# Replacements in a minibinder against a DUF4939 domain-containing protein

The target was a DUF4939 domain-containing protein from *Oryzias latipes*.

Target sequence: MTERTGHTPDPADPEGLRYAVKQQGIALGRQADALSQVASAQQELFQRLDGLTQSLMDLTGQMAPPAAPLSPEPFHGDVEACGGFLLQCRLLFQQAPRYYNSDLSKITLIINSLRYKALQWAQAFLTTNPVTHLSYEHFIEEFKLNTKNGYYTKNSSQ

Starting binder: GLEKDLKDLKSDIKKQLIINYALVDSTGMSESSKASIKRFLKRQSDAMIAKVDYLLEILDKHN

Backbone model:
Amino acid sequence: MTERTGHTPDPADPEGLRYAVKQQGIALGRQADALSQVASAQQELFQRLDGLTQSLMDLTGQMAPPAAPLSPEPFHGDVEACGGFLLQCRLLFQQAPRYYNSDLSKITLIINSLRYKALQWAQAFLTTNPVTHLSYEHFIEEFKLNTKNGYYTKNSSQ
Amino acid sequence: GLEKDLKDLKSDIKKQLIINYALVDSTGMSESSKASIKRFLKRQSDAMIAKVDYLLEILDKHN
């Protein structure tokens, strides 16, 4: 039985640590690729559905009834859940671009999905940063930063 | 035609959900995060299928 070619890292060894960090980077890249494939596949399906909806409405002279978009599962501030939550938001923006056609509408979706310490942060943040003057990009940067700092701040304030 | 295209789309939505589950499972996300994403993807797929079925119903009444 052959051993694996020397990628069992030894944390006491500086080269073993460097190898472990490199392997983590490769794994994170593969994860991003997998989630990107999910997002792209869903977007293609939504686009096909939208096109067929329009073709049928043109044929029949009817208007498609409006449908409320789905909501992401609530986010309560855990760092490990942040990426999954933001993916759900992005998938929803792709599904219903007519509903989520502005920074305000995107920010509103996220705020309405927040709970517990994440909601508390958003309430405090919006007191000093009026939502009508926020870009989505700026809000997301602060949201991500707070999620990481919230973990640190929570530990500090205990 | 439209009927075949709608039926093909419905089939592809179902197949893609299985593929998406495998893609999510291939990640290093926590098991709770994987479950959360899968539930959301299932809800999306079910909503698309319901809309396809609604469009098929409209097409059937039109014909």
């Amino acid at each position: 039985m052959t051993e694996r070619t020397g990628h069992t890292p030894d944390p006491a060894d500086p080269e073993g640590l460097r190898y472990a960090v490199k392997q983590q980077g490769i794994a994170l890249g593969r994860q991003a690729d997998a989630l990107s494939q999910v997002a792209s596949a869903q977007q293609e399906l939504f686009q096909r559905l939208d096109g067929l909806t329009q073709s049928l409405m043109d044929l029949t002279g009817q208007m498609a009834p409006p449908a409320a978009p789905l909501s992401p599962e609530p986010f309560h501030g855990d760092v490990e859940a942040c990426g999954g939550f933001l993916l759900q938001c992005r998938l929803l923006f792709q599904q219903a671009p007519r509903y989520y056609n502005s920074d305000l509408s995107k920010i509103t979706l996220i705020i309405n999905s927040l709970r517990y310490k994440a909601l508390q942060w958003a309430q405090a943040f919006l007191t000093t940063n009026p939502v009508t003057h926020l870009s989505y990009e700026h809000f997301i940067e602060e949201f991500k930063l707070n999620t990481k700092n919230g973990y640190y701040t929570k530990n500090s304030s205990q | 035609g439209l009927e075949k295209d709608l039926k093909d789309l419905k089939s592809d939505i179902k197949k893609q959900l299985i593929i998406n589950y495998a893609l999510v499972d291939s990640t290093g996300m926590s098991e709770s995060s994987k479950a959360s994403i899968k539930r959301f993807l299932k809800r999306q797929s079910d909503a698309m299928i319901a809309k396809v079925d609604y469009l098929l119903e409209i097409l059937d009444k039109h014909n």

All structures and binding outcomes here were computed, and none was measured experimentally.

## Trial 1: Met29→Leu/Arg39→Trp

Binder loop residue Met29 touched target Leu35 and hydrogen-bonded through its backbone to Gln31; the binder's Arg39 formed a salt bridge with target Glu73. Carrying both replacements, the binder was predicted to be no different from the template, meaning the best design so far. Leucine and tryptophan lay against the same partners without those polar bonds, suggesting that neither bond was essential.

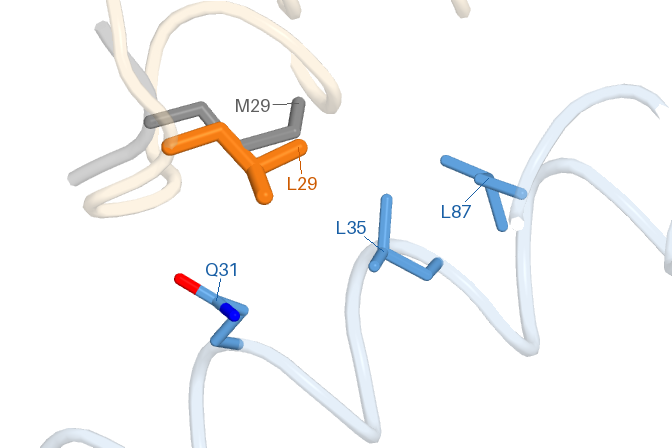
Met29→Leu near target Gln31, Leu35 and Leu87, with the old side chain gray, the new orange and target residues blue. These views use one predicted model apiece and draw its polar contacts as dashes; the text goes by what most predictions agree on, which may be fewer bonds.

## Trial 2: Leu2→Asp

Leu2, starting the binder's first helix, rested on target Ser55 and Leu56. Predicted target engagement with aspartate was comparable to the template's. Asp2 only grazed them, so this end probably contributed little.

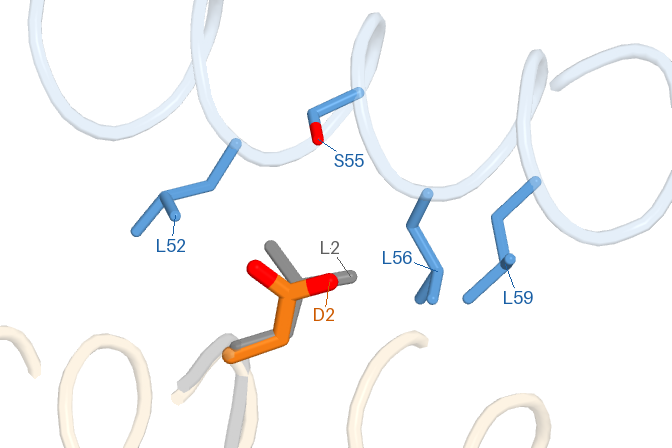
Leu2→Asp near target Ser55 and Leu56.

## Trial 3: Asn20→Gly/Arg43→Tyr

First-helix Asn20 touched target Val38 and hydrogen-bonded to Gln42; second-helix Arg43 bonded to the backbone of target Ser71. Together, the replacements tended to leave modelled binding alone. Both hydrogen bonds disappeared, but Tyr43 settled against target Leu70, perhaps compensating.

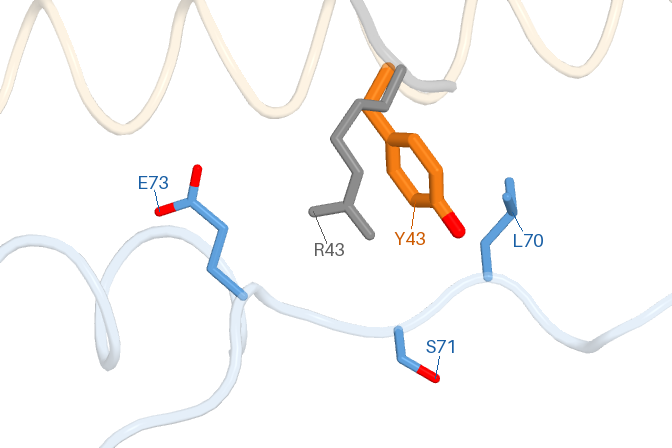
Arg43→Tyr near target Leu70, Ser71 and Glu73.

## Trial 4: Ala50→Lys

Ala50, in the binder's second helix, had no lasting target contact. Lysine, placed in the template, left predicted binding where it was. It found no steady partner either.

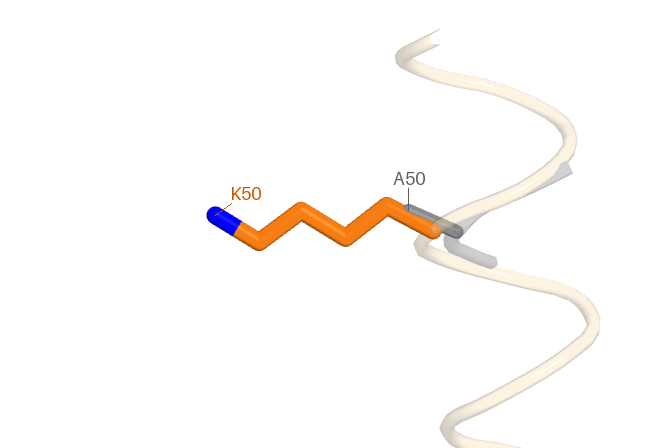
Ala50→Lys, with no target residue close enough to draw.

## Trial 5: Ile37→Glu/Leu41→His

In the binder's second helix, Ile37 touched target Gly84, Leu87 and Gln88, and Leu41 met target Val38 and Gln42. Carrying both replacements, the binder was predicted to hold about as well as the template. Glu37 lost target Leu87 but hydrogen-bonded to Gln88, while His41 kept Val38. Polar bonding may have offset reduced hydrophobic contact.

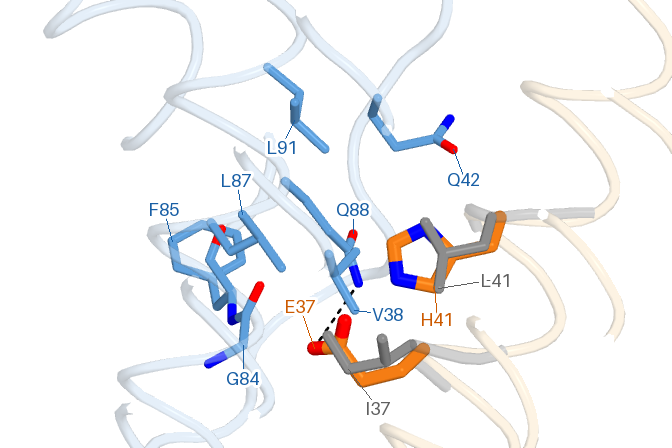
Ile37→Glu/Leu41→His near target Val38, Gln42, Leu87 and Gln88.

## Trial 6: Phe40→Tyr

The binder's Phe40 sat against target Pro72, Gln88 and Leu91. Tyrosine gave comparable predicted engagement. Its ring preserved those contacts and reached target Leu70, hydrogen-bonding to its backbone, perhaps for little net gain over bonding to water.

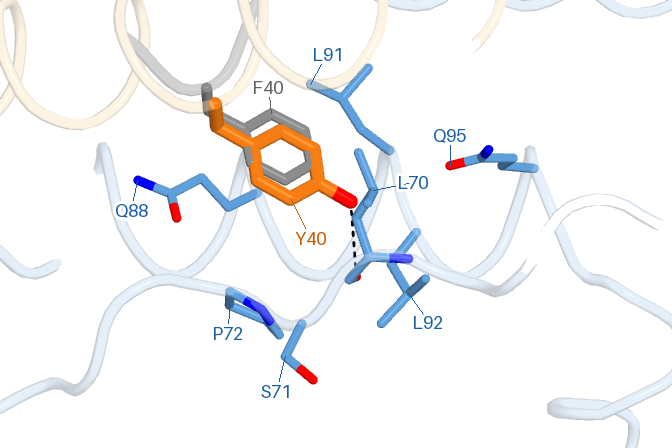
Phe40→Tyr near target Leu70, Pro72, Gln88 and Leu91.

## Trial 7: Lys51→Gln

Second-helix Lys51 lay against target Leu49 and Thr53. Glutamine tended to improve modelled binding, and this design became the template. Gln51 kept the Leu49 contact and hydrogen-bonded to Thr53. A neutral amide plausibly suited this uncharged patch better than a charge that was costly to shield from water.

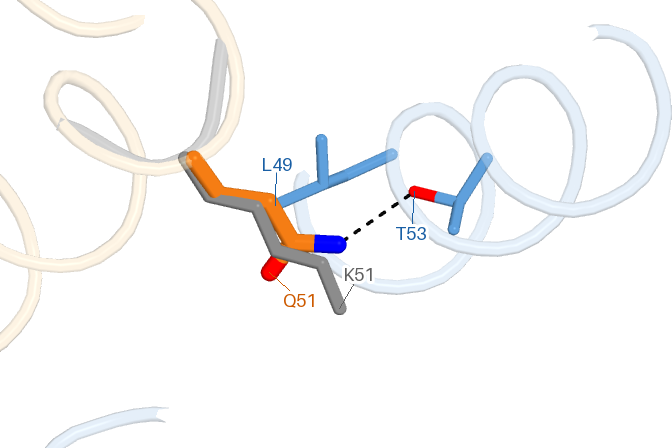
Lys51→Gln near target Leu49 and Thr53.

## Trial 8: Asp8→Gln

First-helix Asp8 only brushed target Arg48. Glutamine, placed in the new template, left predicted binding where it was. It stayed equally marginal, so the lost charge probably mattered little.

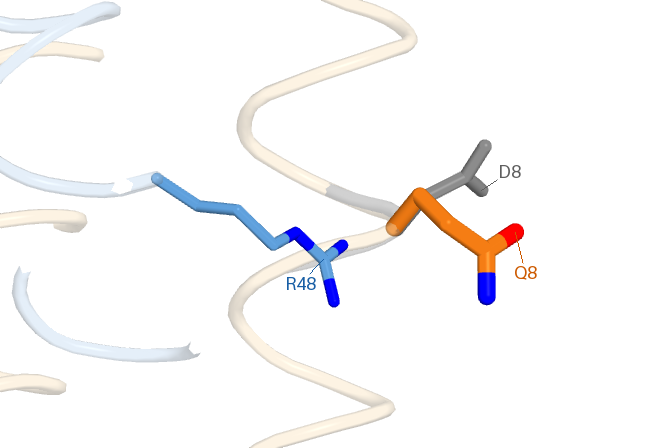
Asp8→Gln near target Arg48.

## Trial 9: Asp12→Tyr/Gln16→Arg

Along the binder's first helix, Asp12 formed a salt bridge with target Arg48, and Gln16 touched target Ala41 and Leu45. With both replaced, the binder was expected to match the template. Arg16 kept glutamine's partners, while Tyr12 exchanged the bridge for contact with Leu45, possibly an even trade.

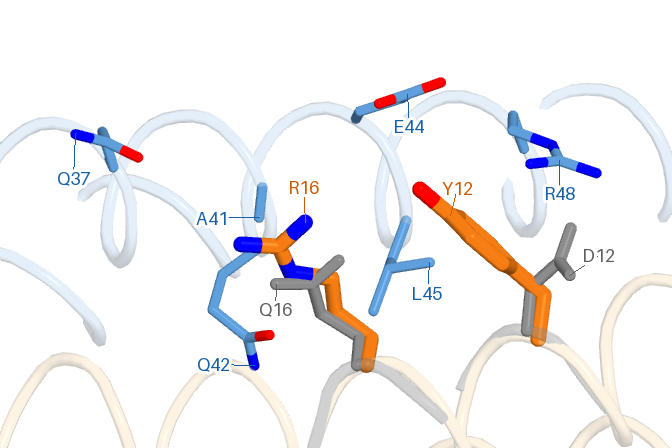
Asp12→Tyr/Gln16→Arg near target Ala41, Leu45 and Arg48.

## Trial 10: Arg43→Lys

In this template, the binder's Arg43 touched target Leu70 and bonded to the Ser71 backbone. Predicted engagement with lysine was comparable. Lys43 lost that bond and merely skimmed target Leu70 and Glu73, suggesting that arginine was dispensable here.

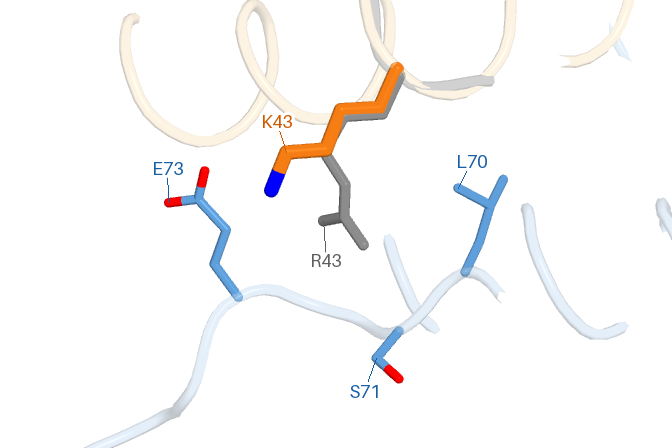
Arg43→Lys near target Leu70, Ser71 and Glu73.

## Trial 11: Phe40→His/Leu41→Phe

The binder's Phe40 touched target Pro72, Gln88, Leu91 and Leu92; its Leu41 met target Val38, Gln42 and Leu91. The paired replacements tended to worsen modelled binding. His40 hydrogen-bonded to target Gln95 but lost Pro72, Phe41 kept leucine's partners, and the binder's loop lost its backbone bonds to target Gln31. A more polar ring at 40 or extra bulk at 41 could have been responsible.

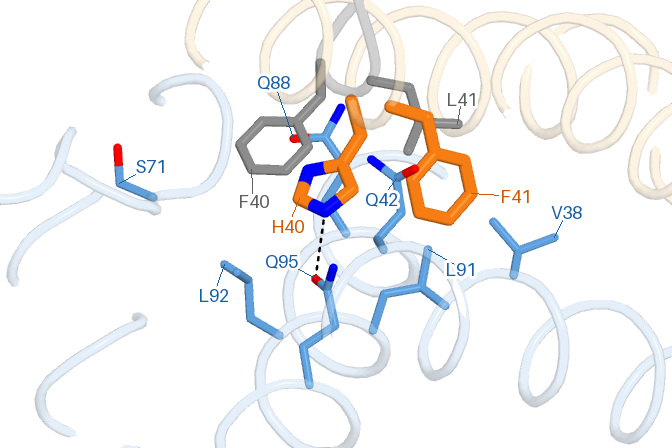
Phe40→His/Leu41→Phe near target Val38, Gln88, Leu91 and Gln95.

## Trial 12: Asp8→Asn

The binder's Asp8 lay just within reach of target Arg48. Asparagine left the template's predicted binding where it was. Like glutamine, it hardly met the arginine, again suggesting that this charge was unnecessary.

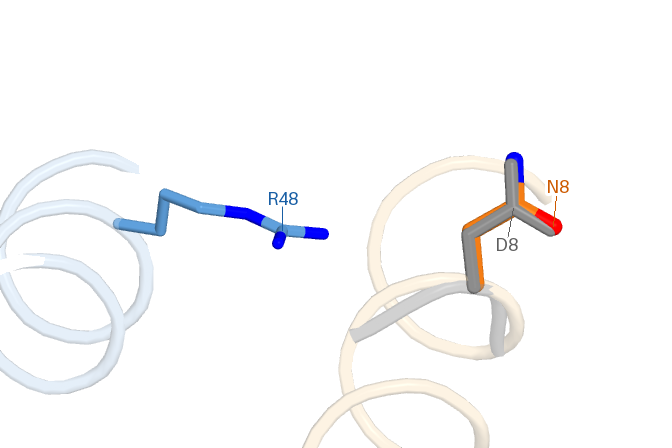
Asp8→Asn near target Arg48.

## Trial 13: Leu9→Asp/Gly28→His

First-helix Leu9 touched target Arg48, Leu49 and Leu52; binder loop residue Gly28 bonded through its backbone to target Gln31. Carrying both replacements, the binder was predicted to be no different from the template. His28 kept the backbone bond. Asp9 lost target Leu49 but formed a salt bridge with Arg48, which may have balanced the loss.

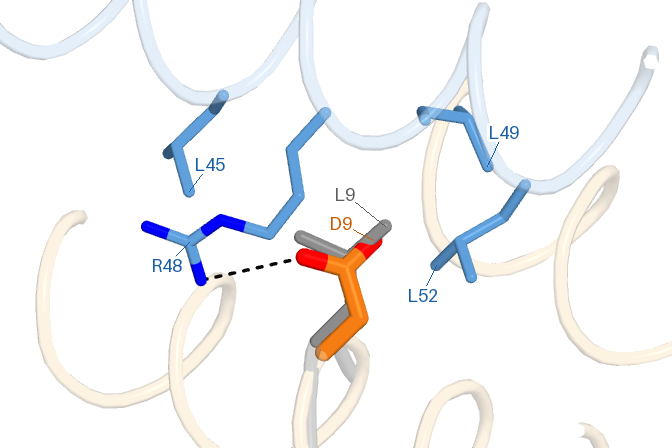
Leu9→Asp near target Arg48, Leu49 and Leu52.

## Trial 14: Gly28→Thr

The binder's Gly28 reached target Gln31 through its backbone alone. Predicted engagement with threonine was comparable to the template's. Thr28 kept that bond and added a side-chain bond to Gln31, perhaps too exposed to matter.

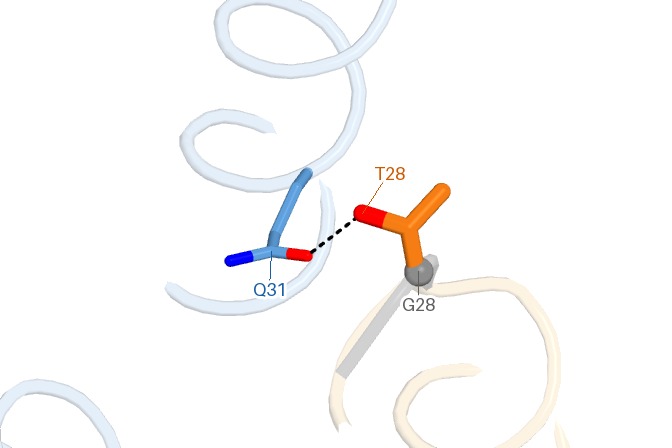
Gly28→Thr near target Gln31.

## Trial 15: Asp5→Glu/Met48→Trp

First-helix Asp5 touched target Leu52, and second-helix Met48 lay against target Leu45, Phe46 and Leu49. The pair tended to improve modelled binding and joined Gln51 in the template. Glu5 stayed on Leu52, while Trp48 kept methionine's partners and reached target Gln42 and Gln95. The binder's Ser30 and Ser33 also gained bonds to the backbones of target Glu80 and Gly84, respectively. The broad indole ring plausibly covered the hydrophobic patch more fully, although neither replacement was tested alone.

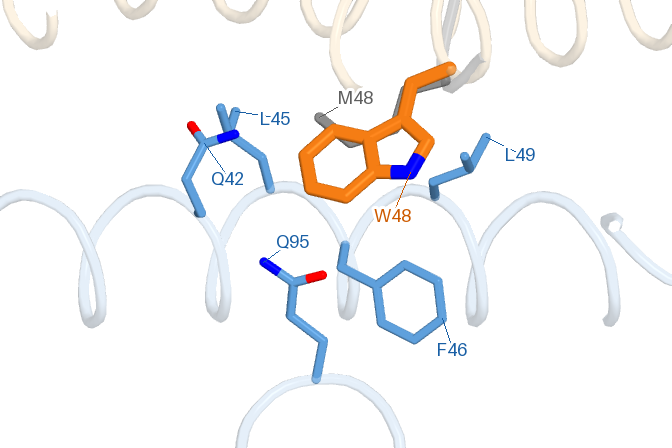
Met48→Trp near target Gln42, Leu45, Phe46, Leu49 and Gln95.

## Trial 16: Ala50→Lys

The binder's Ala50 still lacked a steady target partner. Lysine, placed in this template, shifted predicted binding unfavorably, unlike in trial 4. Lys50 made no lasting contact, while the binder's distant loop lost its bonds from Met29 to target Gln31 and from Ser30 to target Glu80. Local contacts did not explain the result.

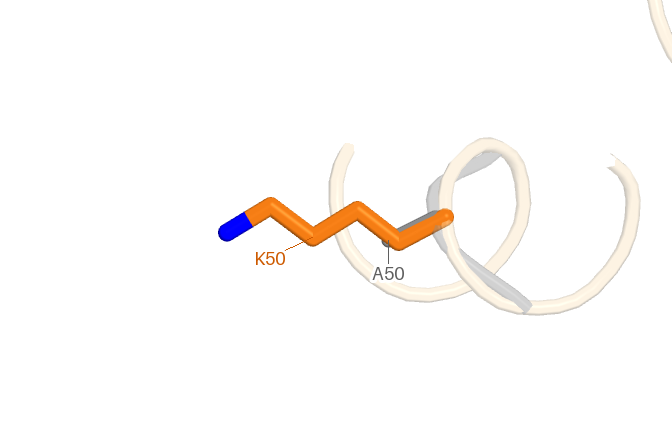
Ala50→Lys, with no target residue near enough to show.

## Trial 17: Arg39→Met/Tyr54→Met

In the binder's second helix, Arg39 paired with target Glu73, and Tyr54 rested on target Pro65. Carrying both methionines, the binder was predicted to be weaker than the template. Both kept their partners, but the salt bridge to Glu73 passed to the binder's Arg43. Since losing Arg39 had been tolerated in trial 1, the cost may have come from removing the aromatic ring against proline, though neither replacement was isolated.

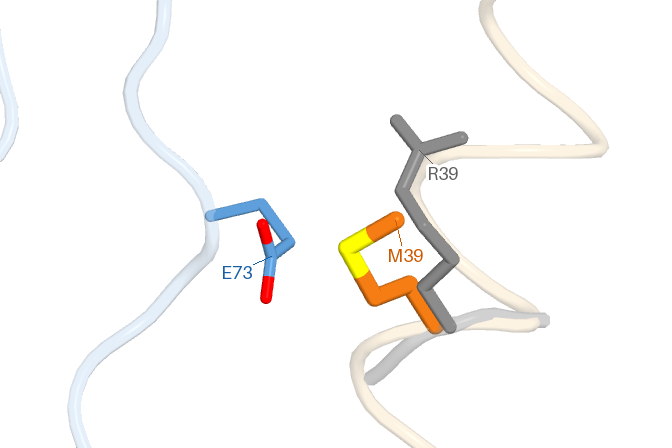
Arg39→Met near target Glu73.

## Trial 18: Leu23→Ile

Leu23, late in the binder's first helix, touched target Ala34, Gln37 and Val38. Isoleucine reduced predicted engagement relative to the template. It kept those partners, but in the adjoining binder loop Thr27 lost target Gln31 and Leu35, and Gly28 lost its bond to Gln31. Branching nearer the backbone may have displaced the loop.

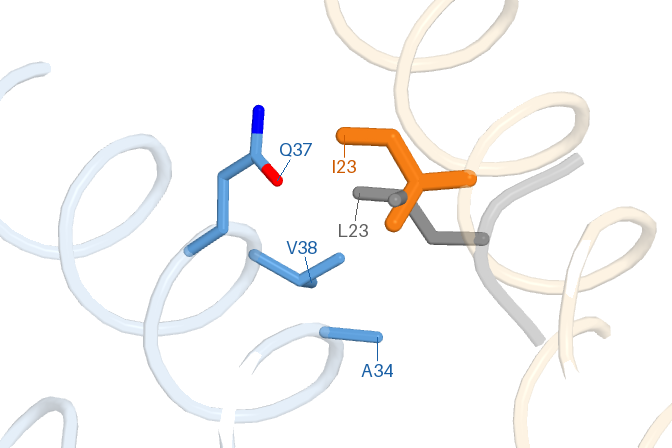
Leu23→Ile near target Ala34, Gln37 and Val38.

## The final design

The best design came from trial 15. It carried Asp5→Glu/Met48→Trp/Lys51→Gln and was predicted to bind better than the start, with a confidently modelled interface.

Final binder: GLEKELKDLKSDIKKQLIINYALVDSTGMSESSKASIKRFLKRQSDAWIAQVDYLLEILDKHN

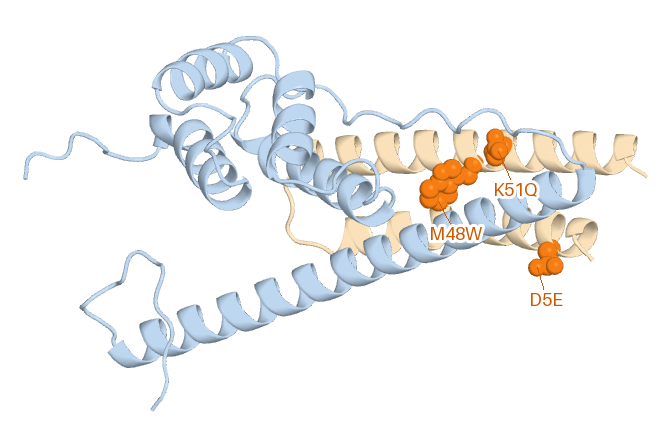
The final complex, with the target pale blue, the binder pale orange and side chains differing from the start as orange spheres.

## What the target wants from a binder

The predictions favored two helices covering the target's hydrophobic stretch from Leu35 to Leu56, with the second also reaching around Leu70 and Leu91. They favored a large aromatic at binder position 48, over target Leu45, Phe46 and Leu49, with the caveat that tryptophan arrived alongside Glu5. Neutral glutamine was preferred to lysine at 51, although its bond to target Thr53 did not persist in the final model.

Elsewhere on the binder, the predictions supported keeping leucine at 23, phenylalanine or tyrosine at 40, and a loop that met target Gln31. Positions 2, 8, 28 and 43 were tolerant, and extra hydrogen bonds alone did not reliably help. The models argued against isoleucine at 23, His40 with Phe41, Met39 with Met54, and lysine at 50 in the final design.